The starting design is a helical minibinder of 76 residues, modelled against a bacterial ribbon-helix-helix protein of the CopG family.

Starting binder: MSRRELRMFASAIEFQVRKGFGPFAPRILARHLRAKARPGDAERVILRAIRLAERLGYRDIAAELRRQLRELRRAQ

Target: MQITIYYTKEDIPLIKQIEAKAERERRSKSAVILSIVEQYFERNKRLGEILCDLGKLTPEKLNQALEIQKKEGGSRPLGEILLAKKWITEADLVRALMLQGKPVEAP

Predicted complex (target, then binder):
């Protein structure tokens, strides 16, 4: 299976960064792109994990929200889905977003 | 709002802007910043975030933050 990515002149600097990363890591461009995409979706999981750790969301509801997001093709961020379902409050979301932006230190 | 808390909001807003995941998280954070911070402080943080979004080419995020700024100024 494959996907095709079209890009313009404005995207060339980004493509160069991907190429440089692939060379540094001795990986294909496809592997680098997929790892970056994976990191994007892992960040959504981290927001959900923060909410669960705060006691504001159950793992079951987190999994349901992630399934909804996946079926939608990622069009809505996880936090928006959770608010629309009324499974969290805006205050809960603010706390989680504030924590999400902080660097993760080793355990 | 304390200076430390203001810096935390500013950092969080700019983090969400840099991610480029659309206006949702910046909107939520900016709305809560406006509710808790002094108007001048909120304005400075939001303006800085707008400039960042524009520099990065995230027109949807910049538009949302400009809407937040207009609402902030109207409430004065």
């Amino acid at each position: 299976m494959q996907i095709t990515i079209y890009y313009t002149k404005e995207d060339i600097p980004l493509i160069k960064q991907i190429e440089a990363k692939a060379e540094r890591e001795r990986r294909s461009k496809s592997a680098v792109i997929l790892s970056i995409v994976e990191q994007y979706f892992e960040r959504n999981k981290r927001l959900g994990e923060i909410l669960c750790d705060l006691g504001k969301l159950t793992p079951e509801k987190l999994n349901q929200a992630l399934e909804i997001q996946k079926k939608e093709g990622g069009s809505r961020p996880l936090g928006e889905i959770l608010l629309a379902k009324k499974w969290i409050t805006e205050a809960d979301l603010v706390r989680a977003l504030m924590l999400q932006g902080k660097p993760v230190e080793a355990p | 709002m304390s200076r430390r808390e203001l810096r935390m909001f500013a950092s969080a807003i700019e983090f969400q802007v840099r991610k480029g995941f659309g206006p949702f998280a910046p909107r939520i954070l900016a709305r809560h910043l406006r509710a808790k911070a002094r108007p001048g402080d909120a304005e400075r943080v939001i303006l800085r975030a707008i400039r960042l979004a524009e520099r990065l080419g995230y027109r949807d995020i910049a538009a949302e933050l400009r809407r937040q700024l207009r609402e902030l100024r109207r409430a004065q």

All structures and binding outcomes described here come from computation, not from measurement.

The binder meets the target with its first two helices. On helix 1, Met8, Phe9 and Ala12 gather around target Met98, Phe15 lies against target Gln100 and Gly101, and Gln16 hydrogen-bonds to that same Gln100. In the binder's connecting loop, Phe21 rests on target Tyr40 and Arg43.

On helix 2, Phe24 covers target Pro77, Gly79, Glu80, Leu83 and Leu93, while Ala25, Ile28 and Leu29 meet the nonpolar patch of target Leu93, Val94 and Leu97. Binder Arg31 and His32 make polar contacts with target Glu90.

Each design below is built on, and compared with, the best one so far, called the template.

## Design 1

What happens when the binder takes Lys19→Arg in helix 1 and Arg59→Pro in helix 4?

Prediction: The pair is predicted to be helpful, and both mutations enter the template. Lys19 has no lasting contact with the target, whereas Arg19 lies against target Arg43. Both are positively charged, but flat guanidinium groups can stack, which may offset the repulsion. Position 59 makes no regular contact before or after. Arg19 is the likelier contributor, though neither mutation is tested alone.

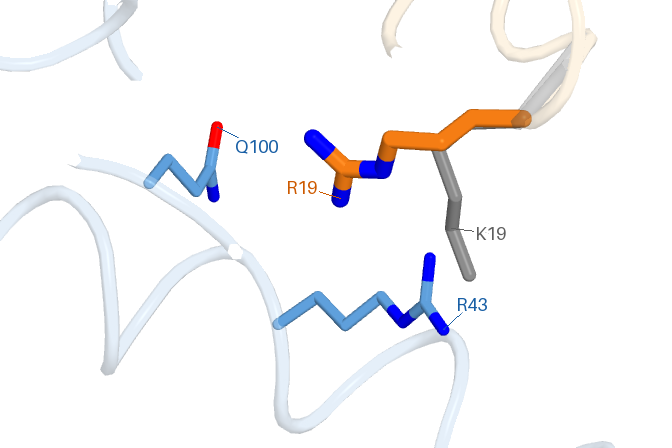
Lys19→Arg with target Arg43 and Gln100, showing the old side chain in gray, the new one in orange and target residues in blue. The close-ups each come from a single predicted structure, whose polar contacts are dashed; the text goes by what most predictions agree on, which may be fewer bonds.

## Design 2

How does the binder fare with Leu29→Tyr in helix 2?

Prediction: This is a large predicted loss. In the template, Leu29 sits against target Leu97 and Met98. With tyrosine, the binder cannot be placed reliably, so its new contacts are unknown. A bulky ring with a polar hydroxyl plausibly fits this greasy patch poorly.

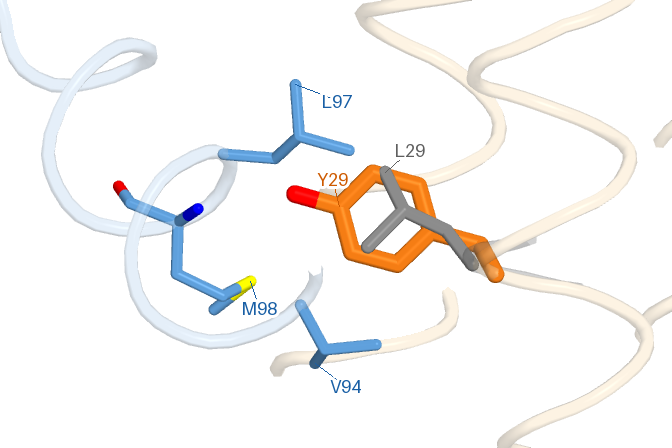
Leu29→Tyr beside target Val94, Leu97 and Met98.

## Design 3

What does His32→Asn, further along helix 2, do?

Prediction: It brings a predicted gain, and Asn32 joins the template. Like histidine, asparagine hydrogen-bonds to target Glu90 and touches target Val94, but it no longer presses against Glu90. With no contact added, one possible reading is that the smaller amide keeps the hydrogen bond with less crowding.

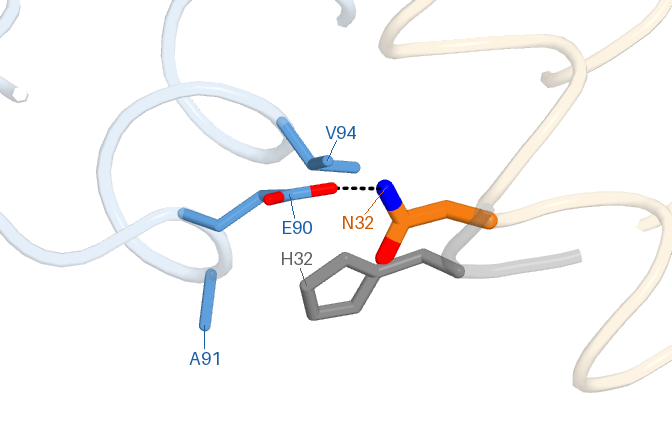
His32→Asn near target Glu90, Ala91 and Val94.

## Design 4

What is the effect of Ala12→Val in helix 1?

Prediction: The mutation is predicted to be very harmful. Alanine touches target Met98. Valine keeps that contact and also reaches target Gly101, but binder Phe9 comes away from target Val94. The branched side chain may wedge the surfaces apart, and valine also favors a helix less than alanine does.

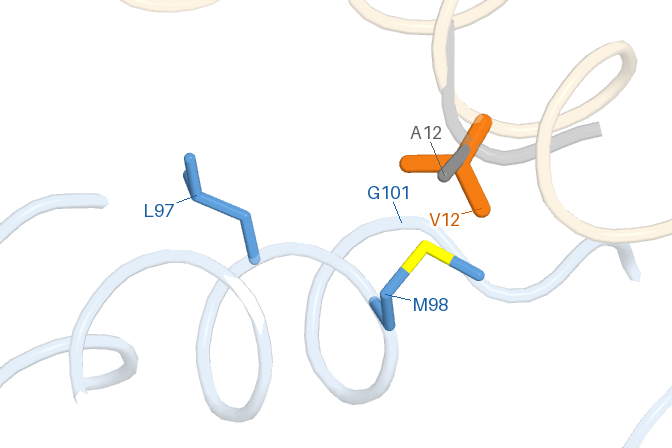
Ala12→Val facing target Leu97, Met98 and Gly101.

## Design 5

What follows from pairing Phe24→Arg with Ile28→Tyr in helix 2?

Prediction: A large predicted loss follows. In the template, Phe24 covers target Pro77, Gly79, Glu80 and Leu93, and Ile28 meets target Glu90, Leu93 and Leu97. The mutant has no dependable bound model. Adding charge and bulk to this largely nonpolar contact probably spoils the fit, but the blame cannot be divided.

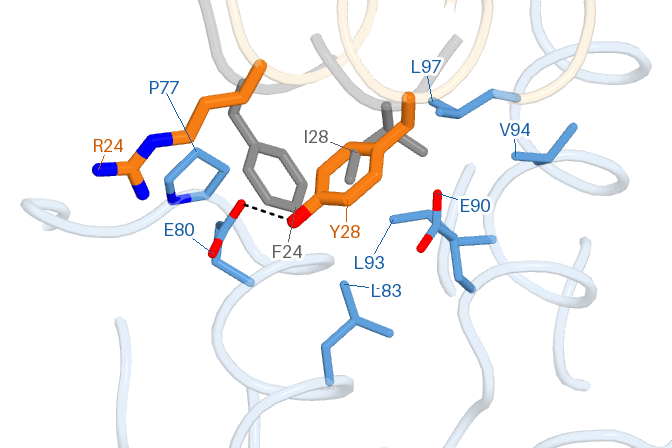
Phe24→Arg and Ile28→Tyr among target residues including Pro77, Glu80, Glu90, Leu93 and Leu97.

## Design 6

How do Arg19→Leu in helix 1 and Ala25→Pro in helix 2 affect the design?

Prediction: Together they are predicted to be strongly harmful. The template's Arg19 touches target Arg43 and hydrogen-bonds to target Gln100, and leucine trades both for contact with target Tyr40. Pro25 touches target Leu97 just as alanine does. Proline lacks a backbone NH and could distort helix 2, although either mutation might be responsible.

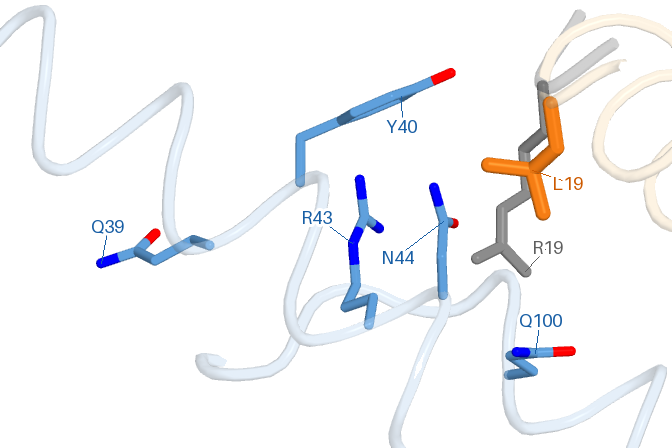
Arg19→Leu near target Tyr40, Arg43 and Gln100.

## Design 7

What if Arg19→Leu comes instead with Phe21→Glu in the loop?

Prediction: This pair is predicted to be harmless, with no clear gain, so the template stays. Position 19 lets go of target Arg43 and Gln100, and position 21 of target Tyr40 and Arg43, while binder Phe15 picks up target Asn44. The lost contacts appear dispensable in this combination. That points toward Pro25 as the trouble in Design 6, without proving it.

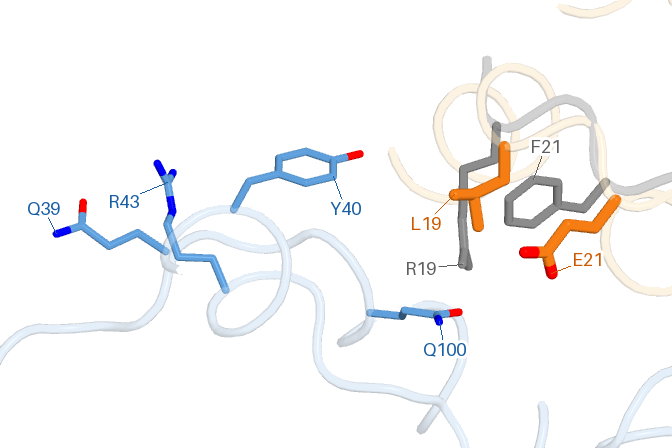
Arg19→Leu and Phe21→Glu with target Gln39, Tyr40, Arg43 and Gln100.

## Design 8

What comes of Phe15→Val and Arg19→Gln, both in helix 1?

Prediction: The result is a predicted loss. Phe15 lies over target Gln100 and Gly101, but valine holds no regular contact. Gln19 hydrogen-bonds to target Arg43 in place of arginine's contacts with Arg43 and Gln100. Glycine leaves backbone exposed for a ring to cover, so removing the ring may matter, though its effect is not isolated.

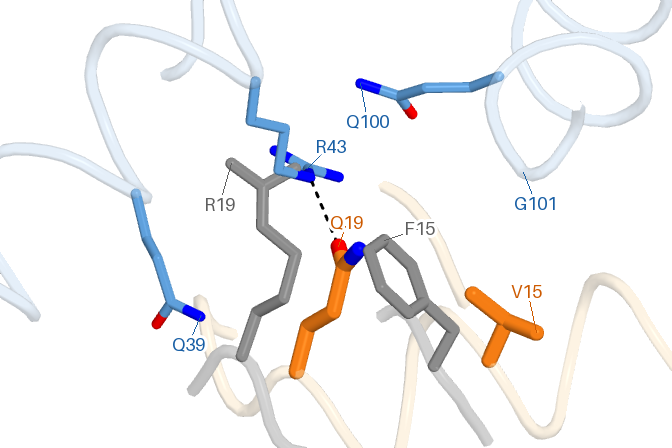
Phe15→Val and Arg19→Gln beside target Arg43, Gln100 and Gly101.

## Design 9

How does Leu29→Phe in helix 2 compare with the template?

Prediction: It is predicted to be very harmful. Phenylalanine keeps leucine's contacts with target Leu97 and Met98 and adds target Val94, yet binder Gln16 loses its hydrogen bond to target Gln100. Since tyrosine also fares badly here, the ring's bulk is a likelier problem than the hydroxyl, perhaps shifting how helix 1 sits.

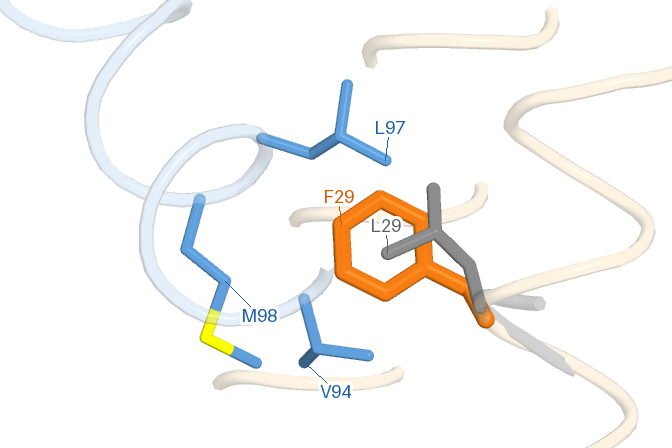
Leu29→Phe opposite target Val94, Leu97 and Met98.

## Design 10

What happens with Phe24→Val in helix 2 and Leu56→Ile in helix 3?

Prediction: The design suffers a large predicted loss. Val24 still touches target Pro77 and Glu80 but falls short of target Gly79 and Leu93. Neither residue at binder position 56 stays in contact with the target. Reduced coverage at position 24 is the more plausible cause, though an effect of Ile56 on the fold cannot be excluded.

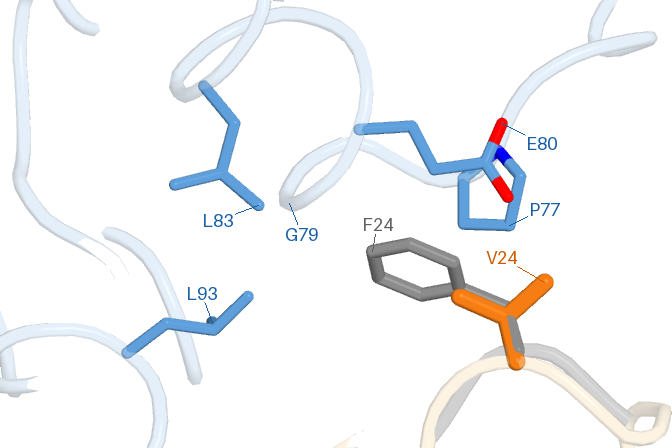
Phe24→Val with target Pro77, Gly79, Glu80, Leu83 and Leu93.

## Design 11

What does Arg19→Phe in helix 1 do on its own?

Prediction: Phenylalanine is predicted to be harmful here. It still lies against target Arg43 and adds a backbone hydrogen bond with it, but the hydrogen bond to target Gln100 is gone. That may contribute, yet Design 7 loses the same bond without penalty, so the contacts do not fully explain the result.

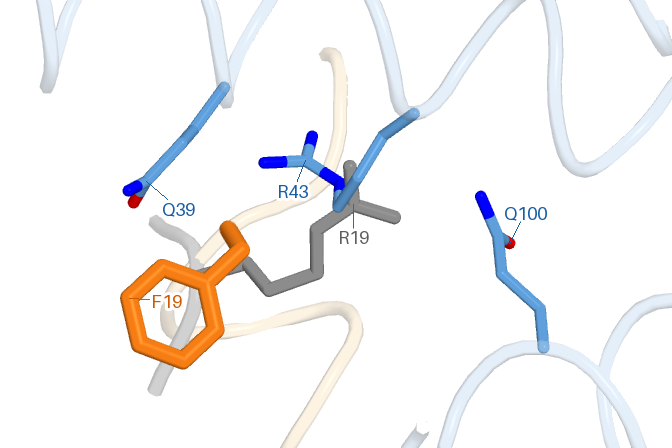
Arg19→Phe next to target Gln39, Arg43 and Gln100.

## Design 12

What results from Arg19→Met in helix 1 plus Asn32→His in helix 2?

Prediction: The two give a predicted loss. Met19 touches target Tyr40 and Arg43 but lacks arginine's bond to target Gln100. His32 keeps asparagine's contacts and again presses on target Glu90. Elsewhere, binder Phe15 gains target Arg43, binder Leu29 gains target Val94, and binder Ile28 leaves target Leu97. The outcome agrees with Design 3's preference for asparagine, but methionine's share is unknown.

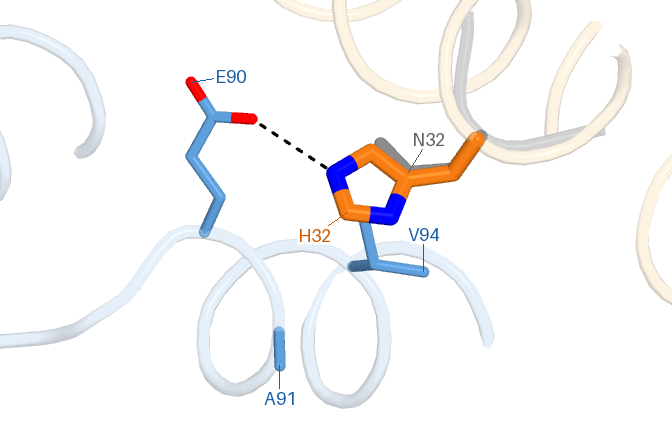
Asn32→His alongside target Glu90, Ala91 and Val94.

## Design 13

How does the binder respond to Phe15→Tyr in helix 1 with Ala25→His in helix 2?

Prediction: The combination is predicted to be harmful. Tyr15 preserves the contacts with target Gln100 and Gly101. His25 keeps target Leu97 and extends to target Pro77 and Gly79. Meanwhile, binder Phe24 loses target Gly79 and Leu93, and binder Ile28 loses target Leu97. Histidine seems to displace its neighbors, although tyrosine is not cleared.

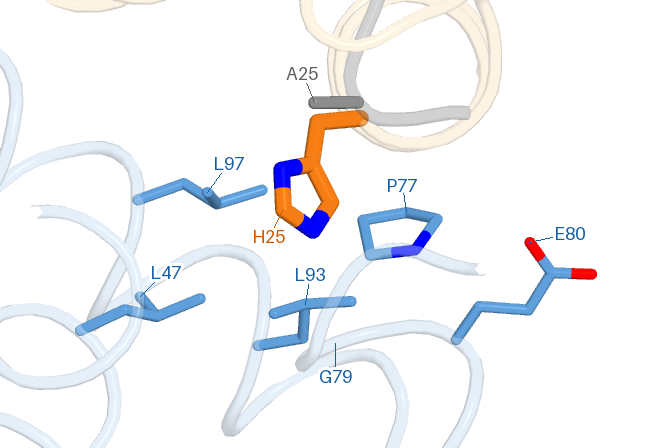
Ala25→His amid target residues including Pro77, Gly79, Leu93 and Leu97.

## Design 14

What about Ala25→Thr alone, in helix 2?

Prediction: Threonine brings a predicted loss. It touches target Leu97 as alanine does, but binder Ile28 slips off that leucine, and binder Arg19 and Phe21 no longer rest on target Arg43. Even a modestly larger side chain may tilt the binder, which fits the losses in the designs carrying proline or histidine here.

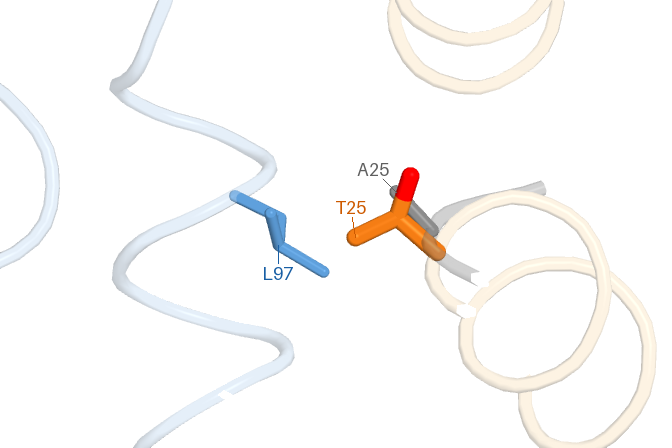
Ala25→Thr beside target Leu97.

## Design 15

What is the outcome of Arg31→Phe in helix 2?

Prediction: The predicted loss is large. Arg31 forms a salt bridge with target Glu90, whereas the uncharged ring only grazes that residue. Binder Arg19 also stops lying against target Arg43. The simplest inference is that the target's carboxylate favors a positively charged partner here.

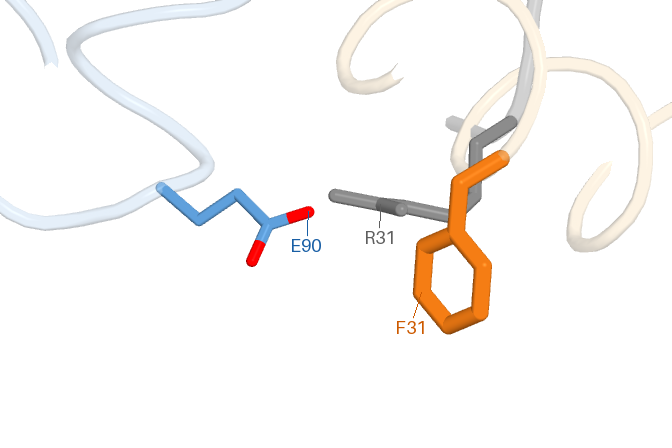
Arg31→Phe with target Glu90.

## Design 16

Where do Phe15→Met in helix 1 and Leu29→Phe in helix 2 leave the design?

Prediction: They are predicted to be severely harmful. The template's Phe15 covers target Gln100 and Gly101, and its Leu29 meets target Leu97 and Met98, but the mutant's placement is too uncertain to compare contacts. Leu29→Phe alone is already a large predicted loss, so it could account for this one, and methionine offers no rescue.

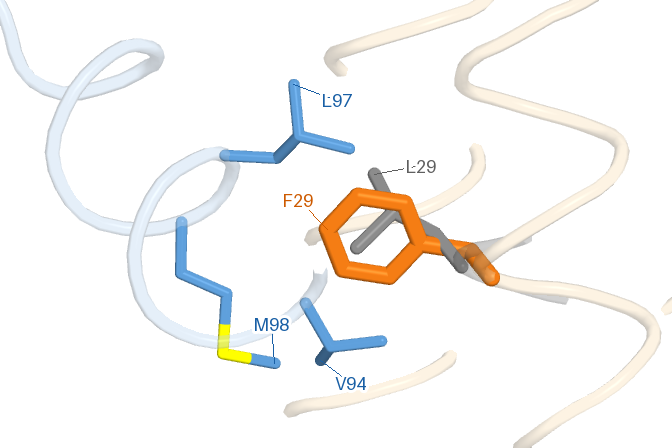
Leu29→Phe near target Val94, Leu97 and Met98.

## Design 17

What do Phe15→Leu in helix 1 and Ile28→Leu in helix 2 produce?

Prediction: They produce a large predicted loss. Leu15 keeps target Gln100 but misses Gly101. Leu28 retains target Glu90 and Leu93 while exchanging Leu97 for Val94. Binder Ala25 also loses target Leu97, and binder Ser11 gains a hydrogen bond to the backbone of target Gly101. Both replacements are nonpolar, so shape probably matters at one or both positions.

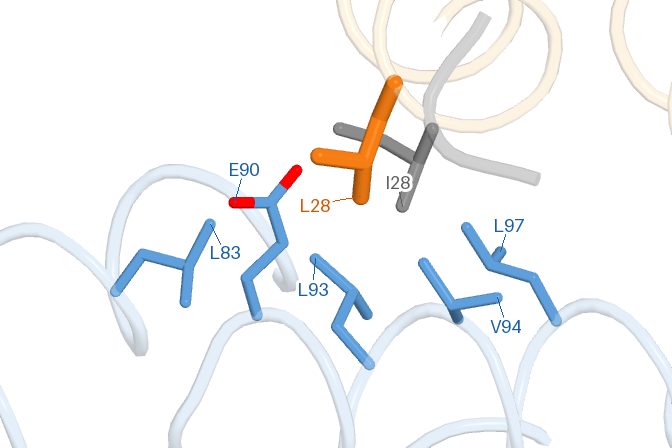
Ile28→Leu with target Leu83, Glu90, Leu93, Val94 and Leu97.

## The resulting binder

The best overall is Design 3, which carries Lys19→Arg, His32→Asn and Arg59→Pro. It is a large predicted gain over the start, and its interface is modelled with confidence.

Final binder: MSRRELRMFASAIEFQVRRGFGPFAPRILARNLRAKARPGDAERVILRAIRLAERLGYPDIAAELRRQLRELRRAQ

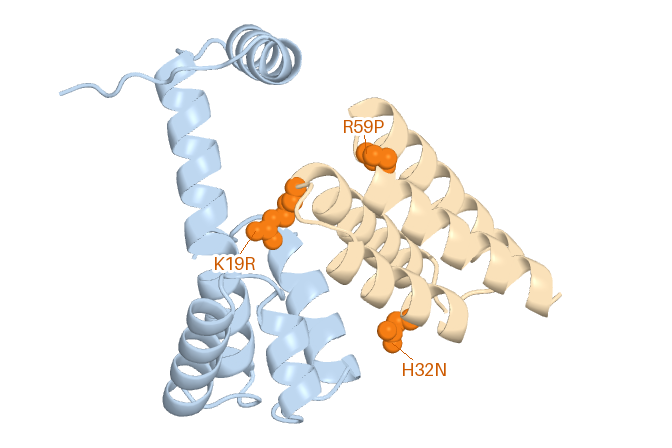
The whole final complex, with the target in pale blue, the binder in pale orange and side chains that differ from the start as orange spheres.

## What this target wants

The predictions favor a closely fitted nonpolar face against target Leu93, Val94, Leu97 and Met98. On the binder, that means small alanines at 12 and 25, leucine at 29 and probably isoleucine at 28, supported by Met8 and Phe9, which are never varied. Phenylalanine appears to suit binder position 24, over target Pro77 and Gly79, and position 15, over target Gln100 and Gly101. The evidence for 15, 24 and 28 comes only from paired mutations.

At target Glu90, the predictions favor a salt bridge from binder Arg31 and a hydrogen bond from the compact Asn32. Near target Arg43, arginine does better than phenylalanine at binder position 19, although positions 19 and 21 can change together without predicted cost.

The changes to avoid in the binder are larger residues at 12 or 25, aromatic rings at 29 and loss of the positive charge at 31. Extra contact from a bigger side chain is no sure predicted gain, because it often comes with contacts lost elsewhere.